# Side-chain replacements in a nanobody against Immunity protein 10

A glutamine on a β-strand of Immunity protein 10, from Flavobacteriales, hydrogen-bonds to the framework of the starting nanobody, outside its usual binding loops. Around it, the site spans strands, loops and a hydrophobic stretch of helix. All structures and binding outcomes here are computed, and none is measured in the lab.

Target sequence: MDFIAKEISISDEGFGITISICQKEDKYNPNIDLSFEEIVNSMGKYILLQKTYAEDEFETDYYYFESHDKDNCGELDDYEIVLSHSEFIIKAPNFKYKIGIDSDSILFDELKQALQYFTKDKGKLIVL

Starting nanobody: EVQLVESGGGLVQAGGSLRLSCVASGITSPSLHMAWYRQPPGNERDWVATILALSITYADSVKGRFTVSRDNAKNTLYLQMNSLEPEDTATYYCWDGKYKIWGQGTLVTVSS

Predicted structure:
Amino acid sequence: MDFIAKEISISDEGFGITISICQKEDKYNPNIDLSFEEIVNSMGKYILLQKTYAEDEFETDYYYFESHDKDNCGELDDYEIVLSHSEFIIKAPNFKYKIGIDSDSILFDELKQALQYFTKDKGKLIVL
Amino acid sequence: EVQLVESGGGLVQAGGSLRLSCVASGITSPSLHMAWYRQPPGNERDWVATILALSITYADSVKGRFTVSRDNAKNTLYLQMNSLEPEDTATYYCWDGKYKIWGQGTLVTVSS
């Protein structure tokens, strides 16, 4: 278990869809001079998934991953997600995160739908 | 060299909406610390909103009307401005806290 999520957010941004899973709720006041490491240390562990829609027929959708591990960010290409009411697991060739979640049926359905959409044309979703 | 370029400014009537963009180029990793500022004509630059990783905070004067979002595929920070008022007239600047740089700004004029 890499961490236990306290907050899960699903946003439709118009240009794409964003899913965030994080250890801590947002408690920040703005501080202009924080380094990347200082920001991550104070907010805790997290992952972010973002699918950006293709703007025309000559593009493809872009699948973005980011985490508190700065080396584990960028475009997703080959990945698998396993979802249950108590766990979220993402596997890629160079990283794996196993995250405890506590989802009620409404949040679970919303997360499941967002992940189905995120994995429709790339990656794989396994729902337990 | 990292550069920020704002766009999307223009003339809009009160009550209208605009979306500003700030495109970052020359970066090697995402900047988690970015902000929007604005400078009304003849005045000092005022803070508008800050994004710190997943956390977004707003100045009281824009809360509920302005929304920040980030498209990581395009390294673009957005400012969606709704219910614009003449007092929102300013040059809007994007700021990057990792590289400590400013964009050149985009002018927003809100007419009554």
């Amino acid at each position: 278990m890499d961490f236990i999520a306290k907050e899960i957010s699903i946003s439709d941004e118009g240009f794409g869809i964003t899913i965030s899973i994080c250890q801590k709720e947002d408690k920040y006041n703005p501080n202009i001079d924080l380094s990347f490491e200082e920001i991550v240390n104070s907010m805790g562990k997290y992952i972010l998934l973002q699918k950006t829609y293709a703007e025309d027929e000559f593009e493809t959708d872009y699948y973005y991953f980011e985490s508190h591990d700065k080396d584990n960010c960028g475009e997703l290409d080959d990945y698998e997600i396993v979802l249950s009411h108590s766990e979220f697991i993402i596997k890629a060739p160079n990283f794996k995160y196993k995250i405890g979640i506590d989802s009620d049926s409404i949040l679970f359905d919303e997360l499941k739908q967002a992940l189905q959409y995120f994995t429709k044309d790339k990656g794989k979703l396994i729902v337990l | 060299e990292v550069q920020l370029v704002e766009s999307g400014g223009g003339l809009v009537q009160a009550g209208g909406s605009l979306r500003l963009s700030c495109v970052a180029s020359g970066i090697t990793s995402p900047s988690l610390h970015m902000a929007w500022y604005r400078q009304p004509p003849g005045n000092e630059r005022d803070w508008v909103a800050t994004i710190l990783a997943l956390s977004i905070t707003y100045a009281d004067s824009v809360k509920g009307r302005f929304t920040v979002s980030r498209d990581n595929a395009k390294n673009t920070l957005y400012l969606q401005m709704n219910s614009l008022e003449p007092e929102d007239t300013a040059t809007y600047y994007c700021w990057d806290g990792k590289y400590k740089i400013w964009g050149q700004g985009t002018l927003v004029t809100v007419s009554s």

Numbering runs sequentially along each chain and follows no antibody scheme. The glutamine is target Q50, held by binder R70 and N72. In CDR1, binder L32 rests on target F36, while in CDR2, binder L54 lies among target S20, C22, M43, Y46 and L48. Each trial makes its replacements in the working design, the best so far.

## Trial 1: P30R and L52V

Summary for P30R with L52V: a large predicted improvement. Binder P30 only grazes target Y64 and C73. Arginine forms a salt bridge with target E66, lies against F36 and C73, and hydrogen-bonds to the backbone of S67, D69 and K70. Binder V52 keeps target I39 but gives up Y28. A long cationic side chain plausibly suits this acidic patch, though the two effects are not separated. Both replacements enter the working design.

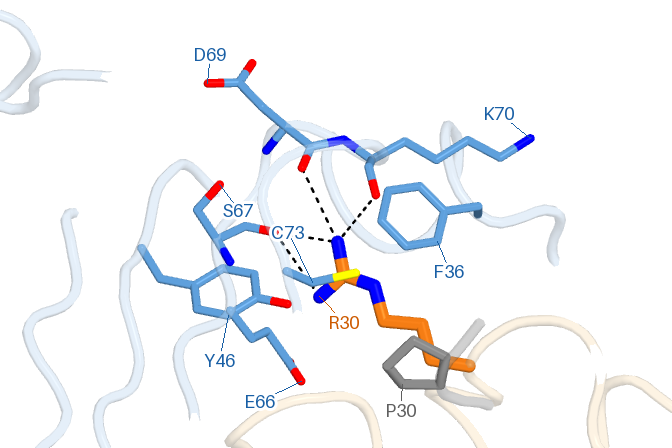
P30R near target F36, E66 and C73, with the old side chain gray, the new one orange and target residues blue. Only one of the repeated predictions is pictured each time, with dashes for its possible hydrogen bonds; a bond that most other predictions lack is treated as absent in the text.

## Trial 2: R30M and H33E

Relative to the working design, R30M with H33E is predicted to strongly disfavor complex formation. Methionine lacks arginine's charge and hydrogen-bond donors, and makes no stable contact. Binder H33 brushes target P30 and I32, whereas glutamate finds no partner. Binder L54 also loses target M43. Adding acid against an already acidic target may compound these losses. Neither replacement is kept.

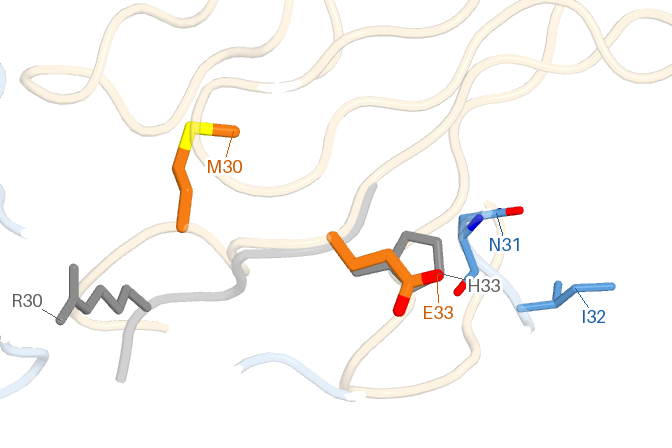
R30M and H33E near target N31 and I32, with the old binder laid onto the new pose.

## Trial 3: H33Y and A53G

With H33Y and A53G, the modelled binder grips the target better. The tyrosine ring settles on target I39, which histidine does not reach. Glycine gives up alanine's packing on target M43 and Y46, while binder L32 gains M43. Binder R30 loses its salt bridge, so the gain may come from better hydrophobic contact with the helix or from a freer CDR2 backbone. Both replacements carry forward.

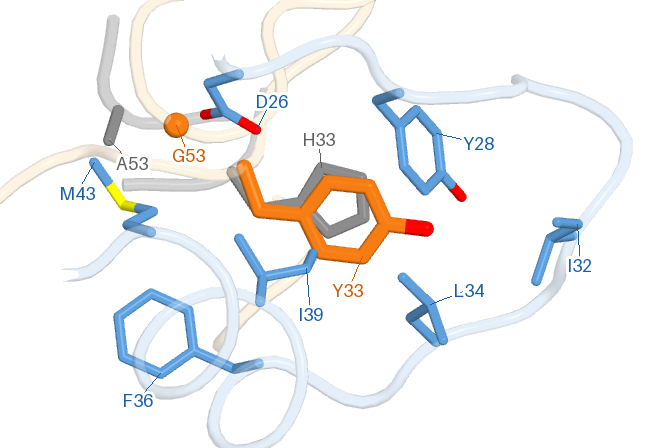
H33Y and A53G beside target I32, F36, I39 and M43.

## Trial 4: R30N and V52M

R30N with V52M is worth a look, because it sharply impairs predicted binding. The shorter asparagine hydrogen-bonds to target Y64 but abandons arginine's contacts with E66, S67, H68, K70 and C73. Methionine touches the same target residues as valine, Y28 and I39, so its extra length finds no new partner. The working design stands.

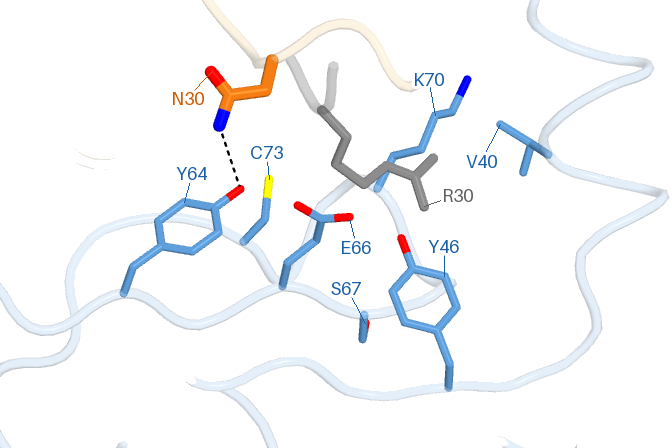
R30N among target Y64, E66, S67 and K70.

## Trial 5: R30K and S55R

Introducing R30K and S55R greatly decreases the predicted affinity. Lysine forms a salt bridge with target E66 but lacks arginine's backbone hydrogen bonds to S67 and H68. At binder position 55, serine's hydrogen bond to the target D26 backbone gives way to glancing contacts with E25, Y28 and P30. Positive charge alone seems insufficient, and the pair is dropped.

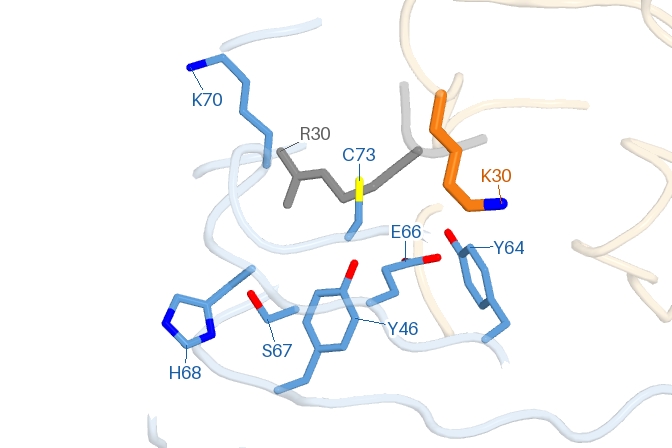
R30K beside target E66, S67 and H68.

## Trial 6: Y33N and S55T

Summary for Y33N with S55T: a neutral change in the prediction. Asparagine retains tyrosine's contact with target I39 and adds hydrogen bonds to the backbone of I32 and L34. Threonine bonds to target D26 and the K27 backbone, and meets Y28. Binder L32 loses target M43. The added polar contacts may only repay the cost of shedding water. The working design is unchanged.

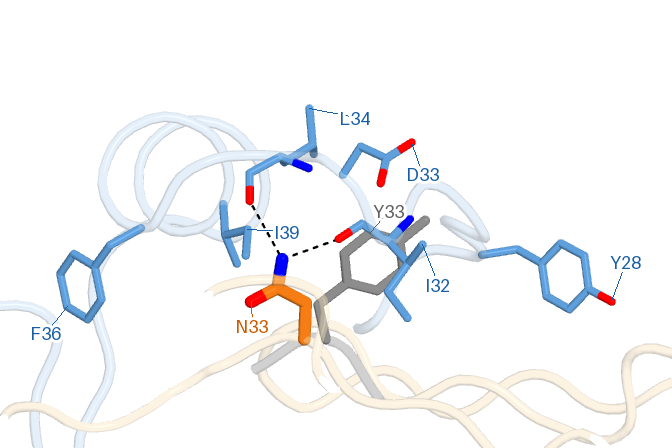
Y33N near target I32, L34 and I39.

## Trial 7: L54P and K98D

Relative to the working design, L54P with K98D seems to favor complex formation in the model. Binder L54 here rests only on target Y46, while proline fits against C22, M43 and Y46, and its ring may steady CDR2. In CDR3, aspartate mostly loses lysine's contact with target F36. Binder R30 regains its salt bridge to target E66 and bonds to Y46. Both replacements join the working design.

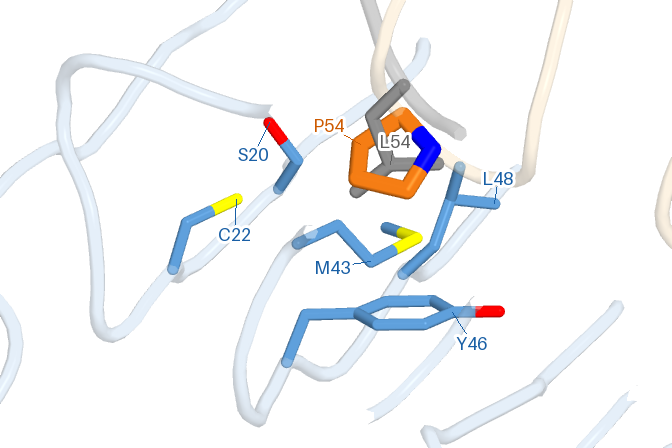
L54P against target C22, M43 and Y46.

## Trial 8: R30P and G53A

With R30P and G53A, the binder is predicted to grip the target far worse. Proline trades arginine's polar network for packing on target Y64. Alanine, like glycine, only skims the target near Y46 and E66. The pose shifts, and binder L32 leaves target I39 for K70. Either the lost network or a less adaptable CDR2 backbone could be responsible. Neither replacement is retained.

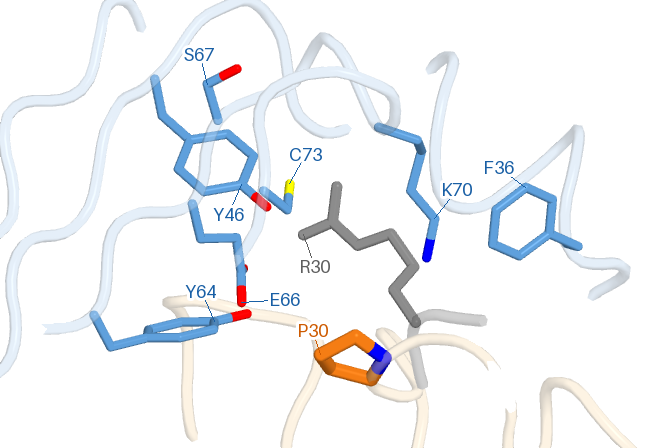
R30P near target Y46, Y64 and E66.

## Trial 9: Y33H and S55A

Y33H with S55A is worth a look, because it doesn't appreciably move predicted binding. Histidine keeps target I39 and exchanges tyrosine's bonds to the target P30 and I32 backbone for one to Y28. Binder position 55 makes only faint contact as either serine or alanine. Both positions appear tolerant of these substitutions, and the working design stays.

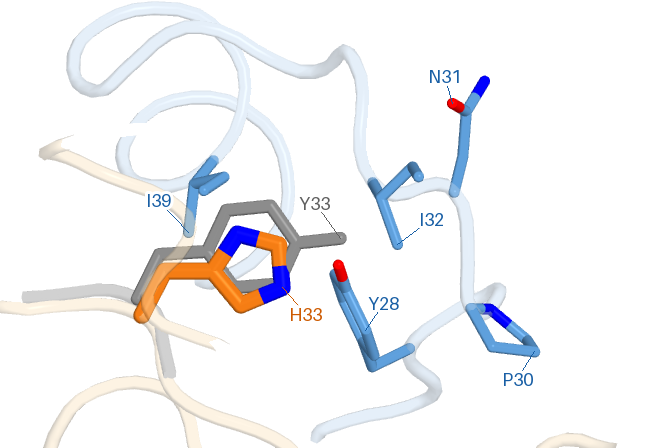
Y33H beside target Y28, P30, I32 and I39.

## Trial 10: R30P and S55A

Introducing R30P and S55A leaves the predicted affinity about unchanged. Proline again gives up arginine's network for target Y64, but binder L32 picks up target E66 and K70, and A55 leans on target Y28. Arginine is therefore dispensable in this setting, which points to G53A as the likelier liability in trial 8. The pair is not adopted.

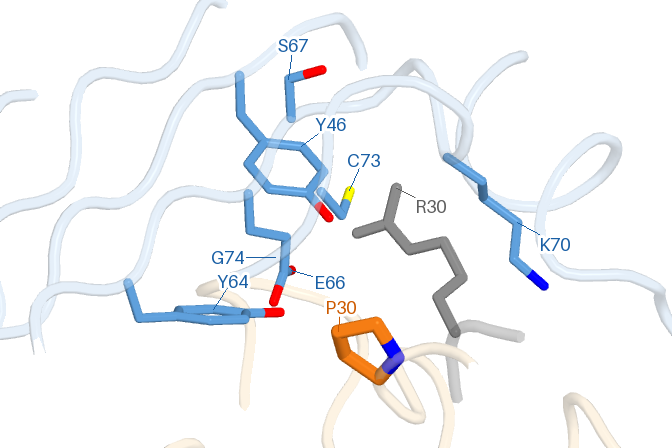
R30P among target Y64, E66 and K70.

## Trial 11: V52L and P54L

Summary for V52L with P54L: a large predicted setback. Binder L52 touches target I39 and M43, just as valine does. Binder L54 reaches target S20 and L48 and keeps C22 and Y46, but loses proline's contact with M43. Wider reach does not help, perhaps because the loop loses proline's constraint or the leucines crowd it. The working design keeps V52 and P54.

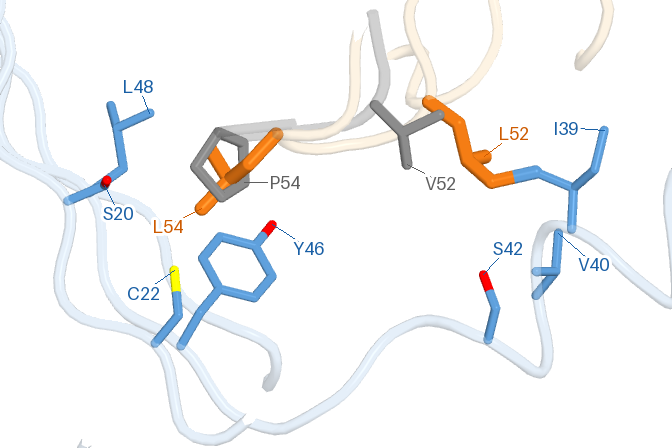
V52L and P54L near target C22, I39, Y46 and L48.

## Trial 12: R30P and Y33H

Relative to the working design, R30P with Y33H seems to leave modelled complex formation unaffected. Proline rests on target Y64 and C73, and histidine keeps I39 without tyrosine's backbone bonds. Binder L32 moves from target I39 to E66, K70 and C73, possibly covering the surface that arginine vacates. Nothing carries forward.

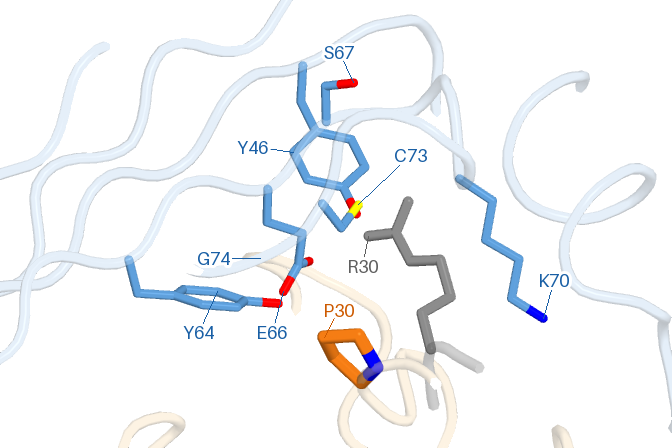
R30P beside target Y64, E66, K70 and C73.

## Trial 13: R30P and P54L

With R30P and P54L, the modelled grip on the target is much worse. Binder P30 again meets target Y64 and C73 in place of arginine's network. Leucine at 54 gains target S20 and L48 but loses C22 and M43, and the pose shifts. Since R30P is tolerated in trials 10 and 12, P54L is the more probable cause. Both are discarded.

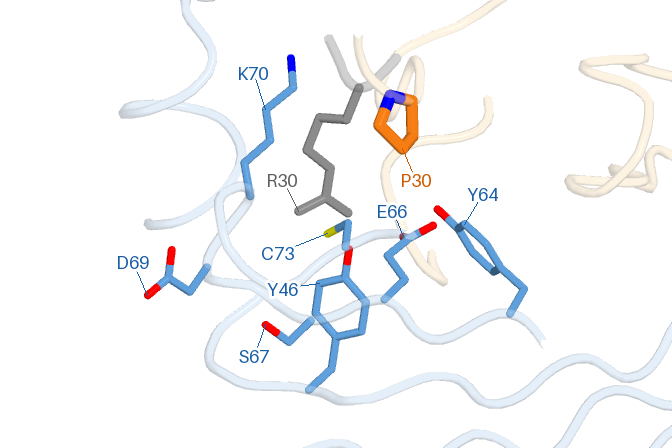
R30P near target Y64, E66 and C73.

## Trial 14: P54L and T57P

P54L with T57P is worth a look, because it severely impairs computed binding. Leucine once more trades target M43 for S20 and L48. Binder T57 only brushes target N29, and proline there makes no lasting contact. The pose shifts, and binder R30 loses target F36, D69 and K70. T57P may distort CDR2, but the recurring losses with P54L suggest that proline matters at 54. The working design holds.

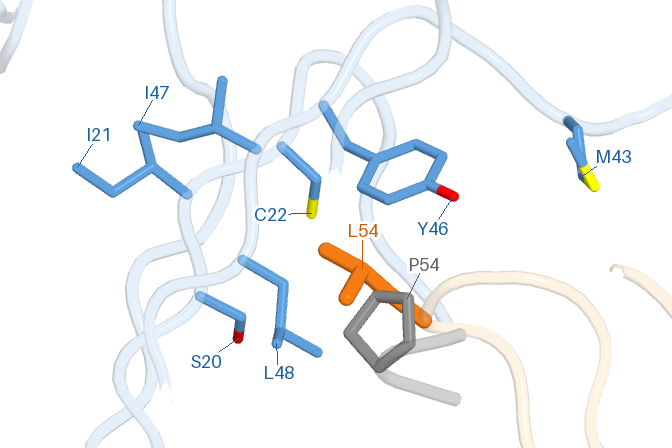
P54L among target S20, C22, M43, Y46 and L48.

## Trial 15: R30H and I51S

Introducing R30H and I51S leaves the expected affinity about where it is. Histidine lies on target Y64 and makes none of arginine's polar bonds. Binder L32 takes up target E66 and K70, and binder R70 forms a salt bridge with E66, which may compensate. Neither isoleucine nor serine at binder position 51 holds a target contact. The pair is set aside.

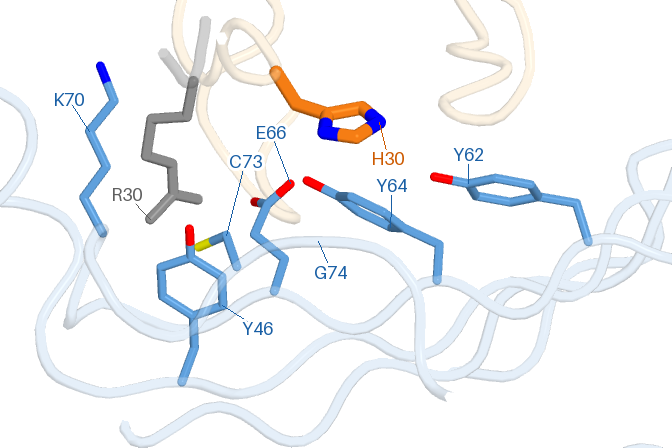
R30H beside target Y64, E66 and K70.

## Trial 16: R30W and D98G

Summary for R30W with D98G: a predicted setback. Tryptophan rests on target E66 but cannot supply arginine's salt bridge, and the backbone bonds disappear. Binder L32 loses target F36 and I39, perhaps because the bulky ring displaces CDR1. Glycine at binder position 98 grazes target F36 much as aspartate does, so contacts say little about its role. Neither replacement is kept.

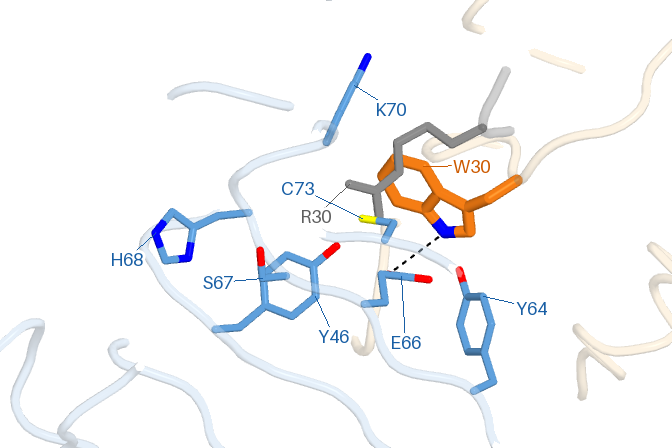
R30W near target E66, S67 and K70.

## Trial 17: R30L and S55V

Relative to the working design, R30L with S55V seems to disfavor complex formation in the model. Leucine loses arginine's network and finds no stable contact, not even the Y64 packing that proline and histidine make on the target. Valine reaches target M43, whereas serine only skims K27. The pose shifts, and binder Y33 loses its packing on target I32. The working design remains.

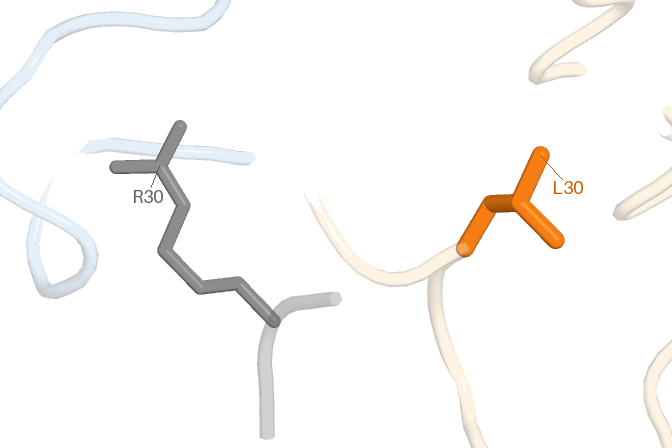
R30L with the old binder laid onto the new pose, and no target residue close enough to be drawn.

## Trial 18: R30L and I51Y

With R30L and I51Y, the binder is expected to grip the target worse. Leucine again engages nothing. Tyrosine hydrogen-bonds to target E66 from a position where isoleucine makes no contact, but the pose shifts and binder L32 loses target F36 and I39. The new bond apparently cannot make up for these losses, and the pair is dropped.

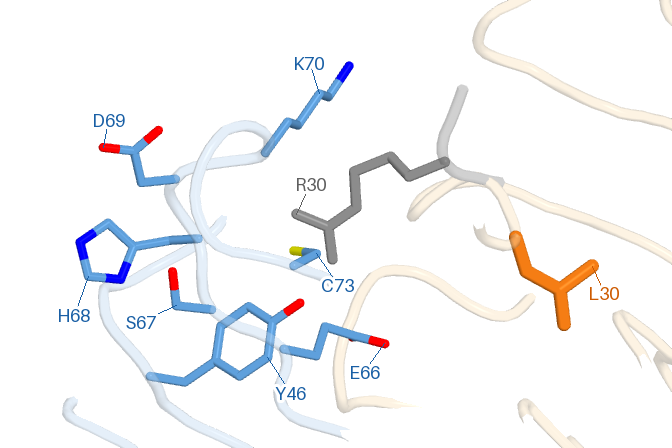
R30L near target Y46, E66 and K70.

## The resulting design

The best design overall comes from trial 7 and carries P30R, H33Y, L52V, A53G, L54P and K98D. Its modelled interface is confident, and it is predicted to bind far better than the starting nanobody.

Final sequence: EVQLVESGGGLVQAGGSLRLSCVASGITSRSLYMAWYRQPPGNERDWVATIVGPSITYADSVKGRFTVSRDNAKNTLYLQMNSLEPEDTATYYCWDGDYKIWGQGTLVTVSS

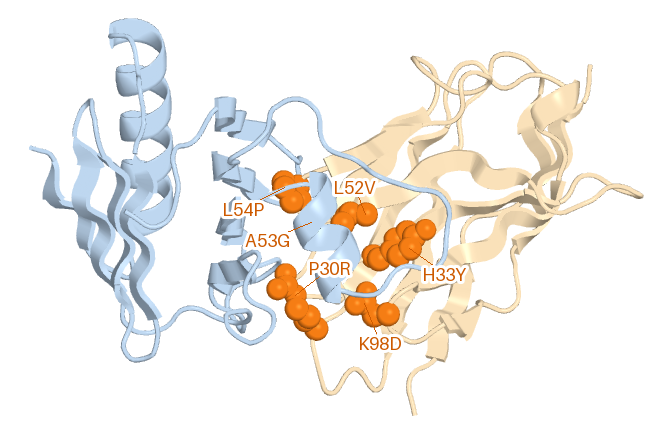
The whole final complex, with the target pale blue, the binder pale orange and side chains that differ from the start as orange spheres.

## What this target wants from a binder

The predictions favor a compact CDR2 against target C22, I39, M43 and Y46, with binder V52, G53 and P54. Proline at 54 has the most consistent support, since every return to leucine comes with a large predicted loss. Larger side chains at 52 and 53 also accompany losses, though no replacement is tested alone.

In CDR1, the predictions favor arginine at binder position 30, pairing with target E66 and bonding to Y46 and the nearby loop backbone. Proline or histidine can stand in, resting on target Y64 while binder L32 covers E66 and K70. Methionine, asparagine, lysine, tryptophan and leucine at 30 appear only in designs predicted to be weaker. Binder L32 supplies hydrophobic contact with target F36 and I39, and position 33 reaches I39 as tyrosine, histidine or asparagine.

The framework contacts present at both start and finish are untested but look worth preserving. Binder R70 and N72 bond to target Q50, D71 bonds to T52, A73 rests on T52 and Y62, K74 pairs with E55, and Y78 lies on F15.

Small side chains appear tolerated at binder position 55. The predictions counsel caution with arginine or valine there, glutamate at 33, tyrosine at 51 and proline at 57. Every trial that shifts the pose also lowers predicted binding, even where new contacts form.